# Mutating a minibinder against a TH1 domain-containing protein

The starting design was a 69-residue minibinder that laid two helices and a strand against its target, a TH1 domain-containing protein from Mesangiospermae.

Target sequence: MKRRILVITDFALYLVDPDADILKRRIALAAVDKLCISKLSDNFFAIIVPTEYDCLMASTRKKEIVDVIIKAIKSTSEYEPQVASSKRFEYHAAAEVIKEVEFEEAEGGVKTRITHKAKS

Starting design: SWEDEERALVRDFLRAARKVLKGRYLKPGEASPEFPVVTFAVPRSPELREAARRLDEALARRAAALAAQ

A model of the two together, with the target as the first chain:
């Protein structure tokens, strides 16, 4: 069970476990290389952090969250992060764990598949 | 202890964040064991901004202490 509160500040993203009052992850905005999304009606987005590891998240407010993250990075640095759109993308779920997420339109909505990949 | 200080700071941070999030929580049952399902907050309140500052300051002190070992 991984329900989290995401807090976005001028310089970092915070993932907090609201049941245990534990900070699970802090990602400096300067460390974010790009965001990965699908343009389908799924709720997923990934934050790509090459110096650490990546983070796949889900929210019904994905479009707003992605926009706020982009604006926060722009307001605190000189660069604009990439937003990569694909129905399939890889992410490092941990330092040595690579996963792939794939989105497919189907009759009942968007199907999502997450698979382990061999370390490349 | 450091763990007690961090937990207290995170509790204050979370309390402030929940005030910002009022009425915008994800529904129960959207949680997943494989990935975070998030509700999000932006520090529009002075209370949340101050709680974030205190938490970041404490994290920086701990990182500096560990690096000095």
């Amino acid at each position: 069970m991984k329900r989290r509160i995401l807090v976005i500040t001028d310089f970092a993203l915070y993932l907090v476990d609201p049941d245990a009052d534990i900070l699970k992850r802090r990602i400096a905005l300067a460390a974010v290389d790009k965001l990965c999304i699908s343009k389908l009606s799924d709720n997923f987005f990934a934050i790509i952090v090459p110096t650490e590891y990546d983070c796949l998240m889900a929210s019904t407010r994905k479009k707003e969250i992605v926009d706020v993250i982009i604006k926060a990075i722009k307001s605190t640095s000189e660069y604009e992060p990439q937003v990569a759109s694909s129905k399939r993308f890889e992410y490092h779920a941990a330092a040595e764990v690579i996963k792939e997420v794939e989105f497919e339109e189907a009759e009942g909505g968007v199907k999502t598949r997450i698979t382990h990949k061999a370390k490349s | 202890s450091w763990e007690d200080e961090e937990r207290a700071l995170v509790r204050d941070f979370l309390r402030a964040a929940r005030k910002v999030l009022k009425g915008r929580y994800l529904k129960p049952g959207e949680a997943s064991p494989e990935f975070p399902v998030v509700t999000f907050a932006v520090p529009r309140s002075p209370e949340l901004r101050e709680a974030a500052r205190r938490l970041d300051e404490a994290l920086a002190r701990r990182a500096a202490a560990l690096a000095a070992q």

Every structure here, and every gain, loss or tie, was computed rather than measured.

The binder's strand paired with the target backbone, with V37, T39 and A41 hydrogen bonding to target K2, R4, L6 and I8. In the preceding loop, binder F35 rested against target F44, L56, A58 and I114. Helix 1 covered target I5, V7 and several residues from Y14 to I22, while helix 2 reached target Y14 and R26. Each candidate was made from the running best, initially this design, and compared with it.

## A17S

A17S ranked far worse than the running best. In helix 1, the alanine had only grazed target V7, and the serine candidate could not be placed reliably on the target. A hydroxyl may be costly in this nonpolar setting, or serine may destabilize the helix, but the one light contact did not explain so large a drop.

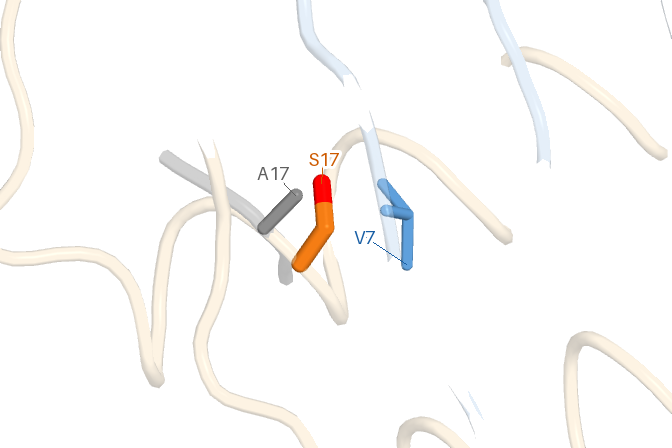
Binder A17S beside target V7, with the old side chain in gray, the new one in orange and the target in blue. Each close-up shows one of several predicted models, with close polar atoms joined by dashes; only those that persist from model to model count as bonds in the text.

## D56F

Computed binding went down with D56F. The helix 2 aspartate had packed against target Y14, hydrogen bonded to it and formed a salt bridge with target R26. Phenylalanine lay against target F11, A12 and A28 instead, and helix 1 rearranged its contacts, losing those with target P18. The new nonpolar packing apparently did not repay the lost polar bonds.

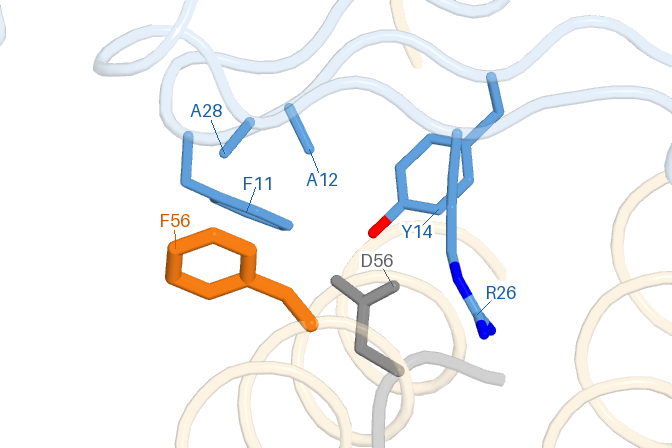
Binder D56F with target F11, A12, Y14, R26 and A28.

## A31M

A31M scored about level with the running best and was not kept. The loop alanine had touched target M1. Methionine retained that contact and also reached target R3, while binder P43 picked up target I8. Extra contact from a flexible side chain near the target's terminus seemed to be worth little.

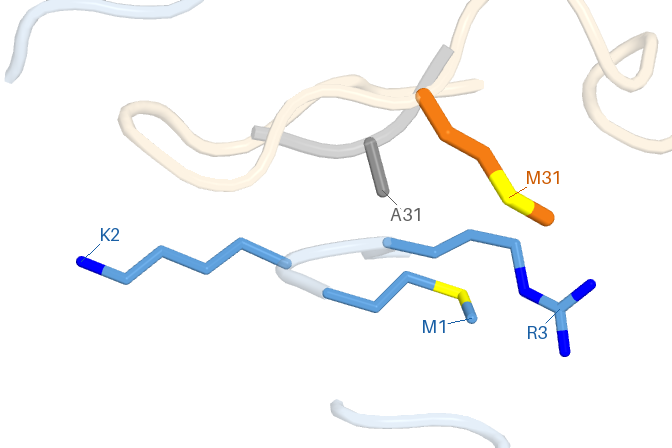
Binder A31M with target M1, K2 and R3.

## V10K

V10K was predicted to weaken binding. Valine in helix 1 had sat against target D21 and I22, whereas lysine found no lasting partner, even in that aspartate. Binder F13 also lost target V16, and binder L14 and R18 lost target P18. This loosening probably outweighed gains elsewhere, including a salt bridge from binder R49 to target D10.

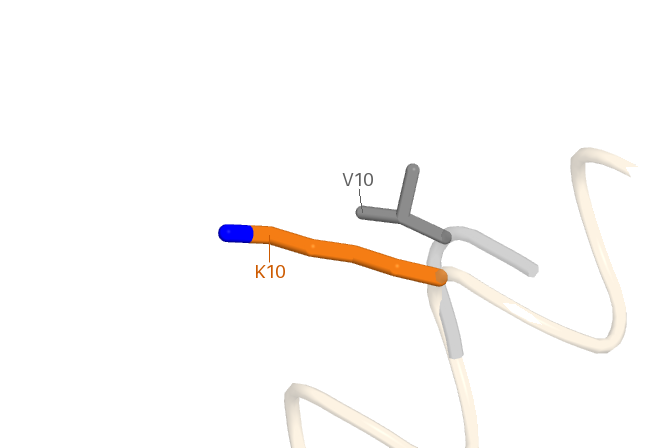
Binder V10K, with the old binder laid onto the new pose and no target residue near enough to draw.

## E6D

The E6D candidate scored far below the running best. The helix 1 glutamate had only brushed target L23, and aspartate made no consistent target contact. The interface offered little explanation. Aspartate keeps the charge but is a poorer helix former, so the cost may have arisen within the binder.

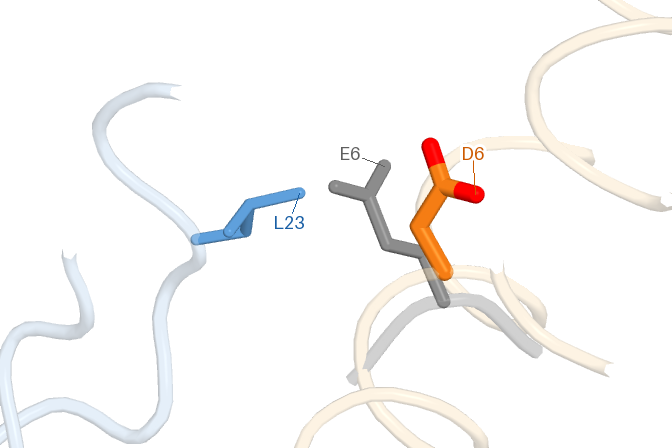
Binder E6D beside target L23.

## T39E

T39E left computed binding essentially unchanged and was set aside. Threonine and glutamate made the same backbone hydrogen bonds from the binder's strand to target R4 and L6. Because this pairing runs through main-chain atoms, it presumably had no particular need for threonine.

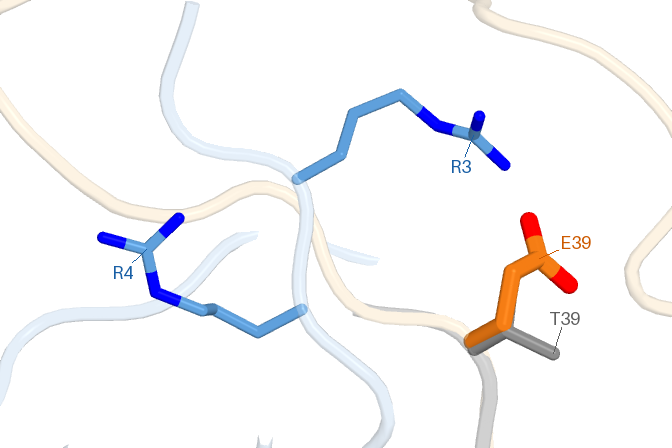
Binder T39E with target R3 and R4.

## E30S

E30S ranked about the same as the running best, which stayed in place. Neither glutamate nor serine held a persistent target contact from this loop position, so exchanging one polar side chain for another probably mattered little to the interface.

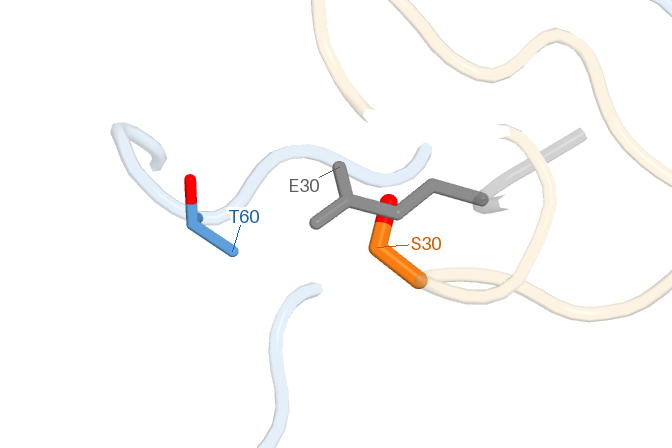
Binder E30S with target T60.

## D56V

By the score, D56V was far inferior. Valine could reproduce neither the aspartate's hydrogen bond to target Y14 nor its salt bridge to target R26, and no dependable binding pose emerged. Its branching next to the backbone may also have suited helix 2 poorly.

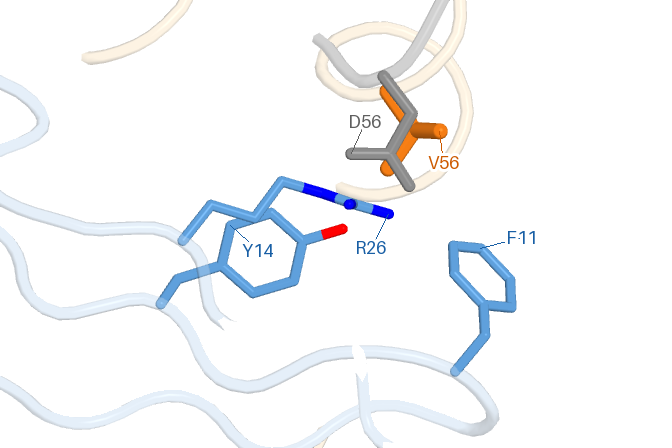
The D56V candidate laid onto the earlier design's pose, with target F11, Y14 and R26.

## D56K

D56K sent computed binding sharply down. The mutation put a positive charge where aspartate had engaged target Y14 and R26. Repulsion from the arginine was a plausible cause, although the modelled complex was too uncertain to show where the lysine lay.

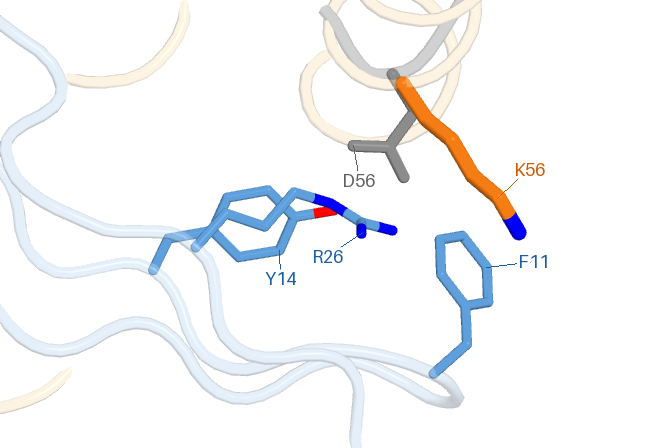
The D56K candidate superimposed on the earlier design's pose, with target F11, Y14 and R26.

## L55I

L55I ranked worse than the running best. Leucine in helix 2 had packed against target Y14, but isoleucine only skimmed target Y14 and L23. Binder A52 gained contact with the tyrosine, evidently without making up the difference. Since leucine and isoleucine are the same size, the position of the branch probably mattered.

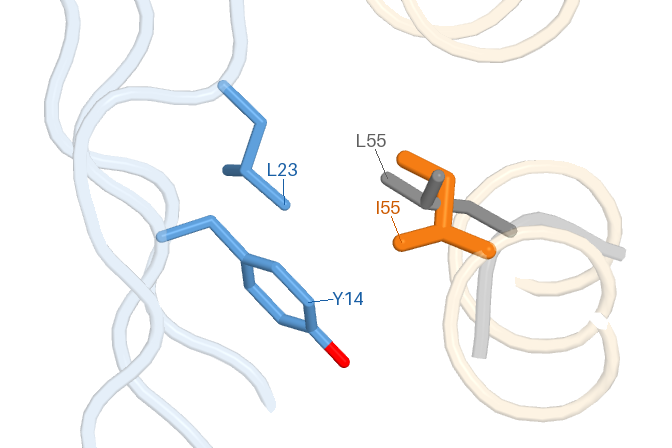
Binder L55I with target Y14 and L23.

## P36Y

With P36Y, the candidate scored below the running best. Proline, just ahead of the binder's strand, had contacted target R4 and M57 and made a backbone hydrogen bond with target A58. Tyrosine kept that bond, added one to target L56 and lay against target K2, R4 and C55. However, the contact with target M57 disappeared, as did the hydrogen bond from binder V38 to target S59. Proline's rigidity may have helped align the start of the strand.

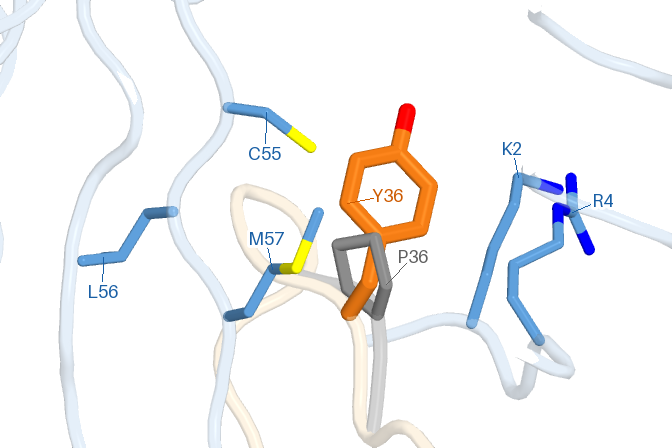
Binder P36Y with target K2, R4, C55, L56 and M57.

## V10W

V10W was predicted to weaken binding greatly. Where valine had fitted against target D21 and I22, tryptophan left the binder without a trustworthy placement. The indole was probably too bulky. Together with V10K, this suggested that helix 1 needed a compact side chain here.

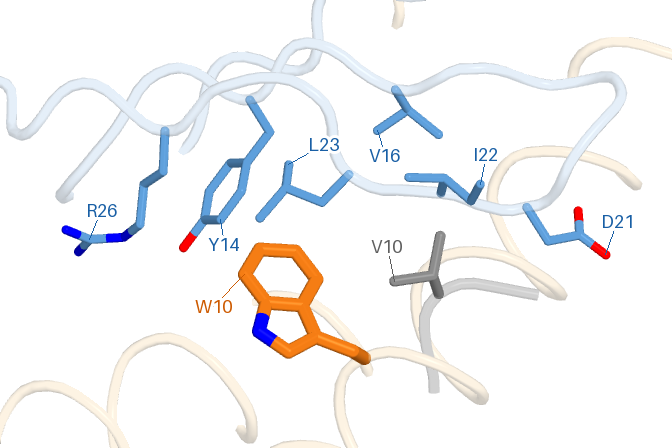
Binder V10W with target Y14, V16, D21, I22, L23 and R26.

## F13E

F13E was far inferior to the running best by the score. From helix 1, phenylalanine had covered a largely nonpolar patch formed by target V7, Y14 and V16. The glutamate candidate settled into no convincing pose, probably because it removed the ring and offered a charge to a surface poorly equipped to bury one.

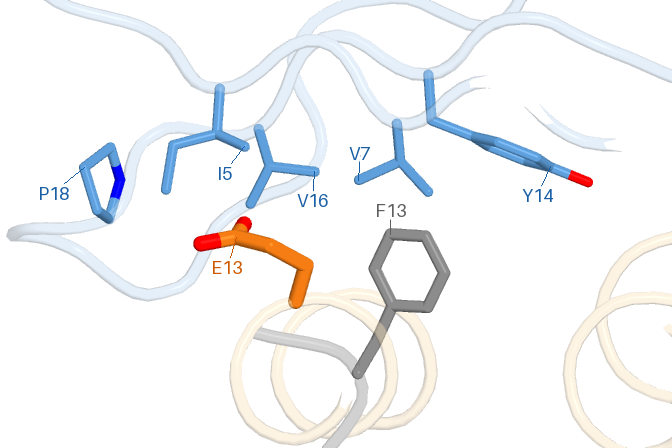
Binder F13E with target I5, V7, Y14, V16 and P18.

## L59D

Computed binding fell steeply with L59D. The helix 2 leucine had made only glancing contact with target L23 and R26, and aspartate formed a salt bridge with that arginine. Meanwhile, binder V10 lost target I22, and binder L14 traded target P18 for I22. A second acid close to binder D56, or the loss of a leucine supporting the fold, may have cost more than the bridge returned.

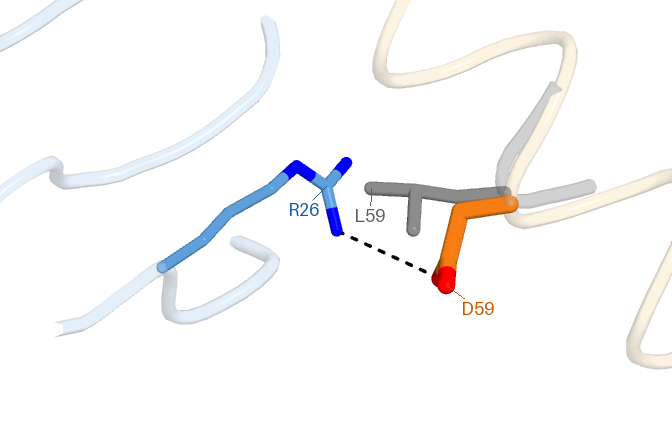
Binder L59D with target R26, the old binder laid onto the new pose.

## D56I

D56I ranked far worse than the running best. Isoleucine had no polar group to offer target Y14 or R26, and its complex could not be modelled with confidence. Aromatic, branched and basic replacements had all scored below aspartate, which pointed to its hydrogen bond and salt bridge as the common loss. Phenylalanine may have suffered least because it found other packing.

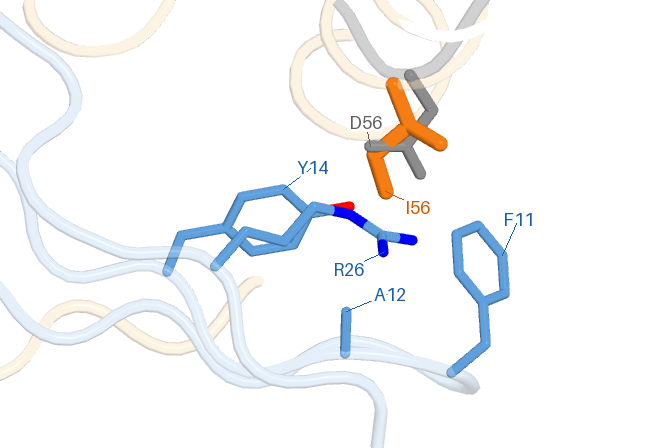
The D56I candidate laid onto the earlier design's pose, with target F11, A12, Y14 and R26.

## F35I

F35I ranked far better and became the running best. Like phenylalanine, isoleucine packed from the loop against target F44, L56 and I114, but it contacted target M57 in place of A58. Elsewhere, binder K22 gained a salt bridge with target E64, while binder Y25 met target R3 and hydrogen bonded to the backbone of target R4. Binder R24 no longer sat close to the like-charged target R61. Contacts from binder A31 to target M1 and from binder P36 to target R4 were lost.

The smaller, branched side chain may have fitted the hydrophobic patch in a way that let the whole loop settle more favorably.

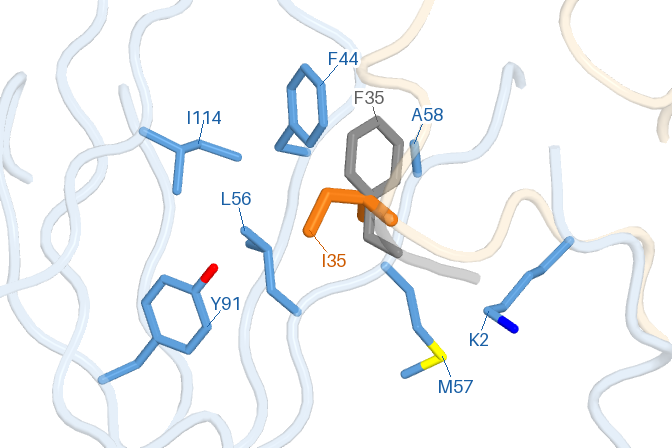
Binder F35I with target K2, F44, L56, M57, A58, Y91 and I114.

## T39R

T39R, added to the F35I design, scored far below that running best. The backbone bonds to target R4 and L6 survived, but the new arginine lay near the positive charge of target R3. Binder Y25 lost its packing against that residue, binder K22 lost target E64, and binder R7 lost its hydrogen bond to target A20. Gains included a salt bridge from binder R49 to target D10. Since glutamate had been tolerated here, albeit before F35I, charge repulsion seemed the likeliest cause.

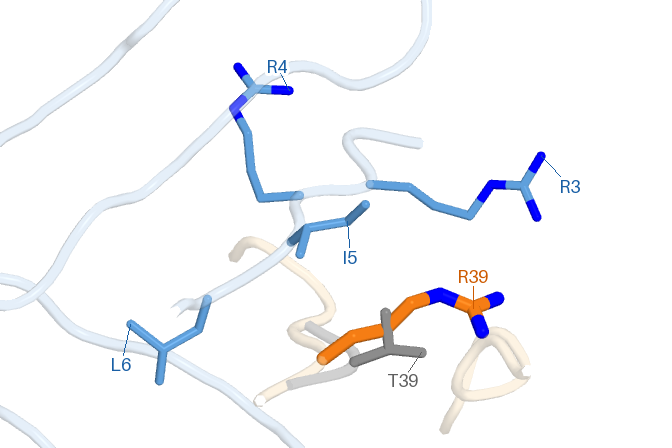
Binder T39R with target R3, R4, I5 and L6.

## P43A

P43A, also made on the F35I design, was predicted to strengthen binding and was kept. Proline, just past the binder's strand, had rested against target T9. Alanine preserved that contact and added a backbone hydrogen bond with target I8, while binder L59 gained packing against target L23. Proline lacks a backbone amide hydrogen, so supplying one probably let the strand pairing run further.

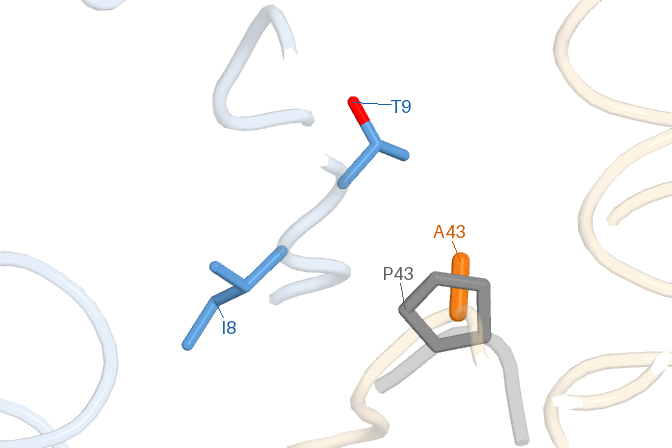
Binder P43A with target I8 and T9.

## F35I/P43A

The best design overall carried F35I/P43A. It ranked far better than the starting design, and its interface was predicted with confidence.

Final sequence: SWEDEERALVRDFLRAARKVLKGRYLKPGEASPEIPVVTFAVARSPELREAARRLDEALARRAAALAAQ

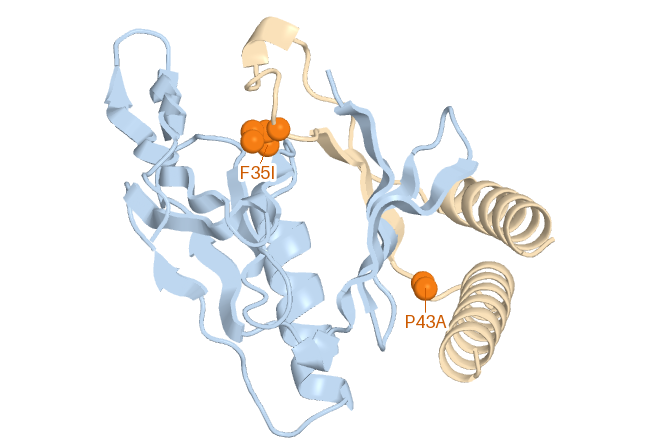
The whole final complex, with the target in pale blue, the binder in pale orange and the F35I/P43A side chains as orange spheres.

## What this target wants from a binder

The predictions favored a binder strand paired with the target backbone from K2 to I8, with binder V38 and F40 packed around target L6. At the strand's ends, they preferred proline to tyrosine at binder position 36 and alanine, with its free amide hydrogen, to proline at 43. Binder position 39 accepted threonine or glutamate but not arginine, which lay near target R3. The hydrophobic patch of target F44, L56 and I114 was served much better by isoleucine than by phenylalanine at binder position 35.

On helix 1, the predictions favored compact valine at 10, aromatic phenylalanine at 13 over target V7, Y14 and V16, and alanine at 17. On helix 2, they favored leucine at 55 against target Y14 and aspartate at 56 to engage both target Y14 and R26.

They argued against long or bulky side chains at binder position 10, acids at 13 or 59, and giving up the acid at 56. Even the conservative helix mutations E6D and A17S carried large predicted costs despite minimal target contact, whereas the loop mutations E30S and A31M made little difference.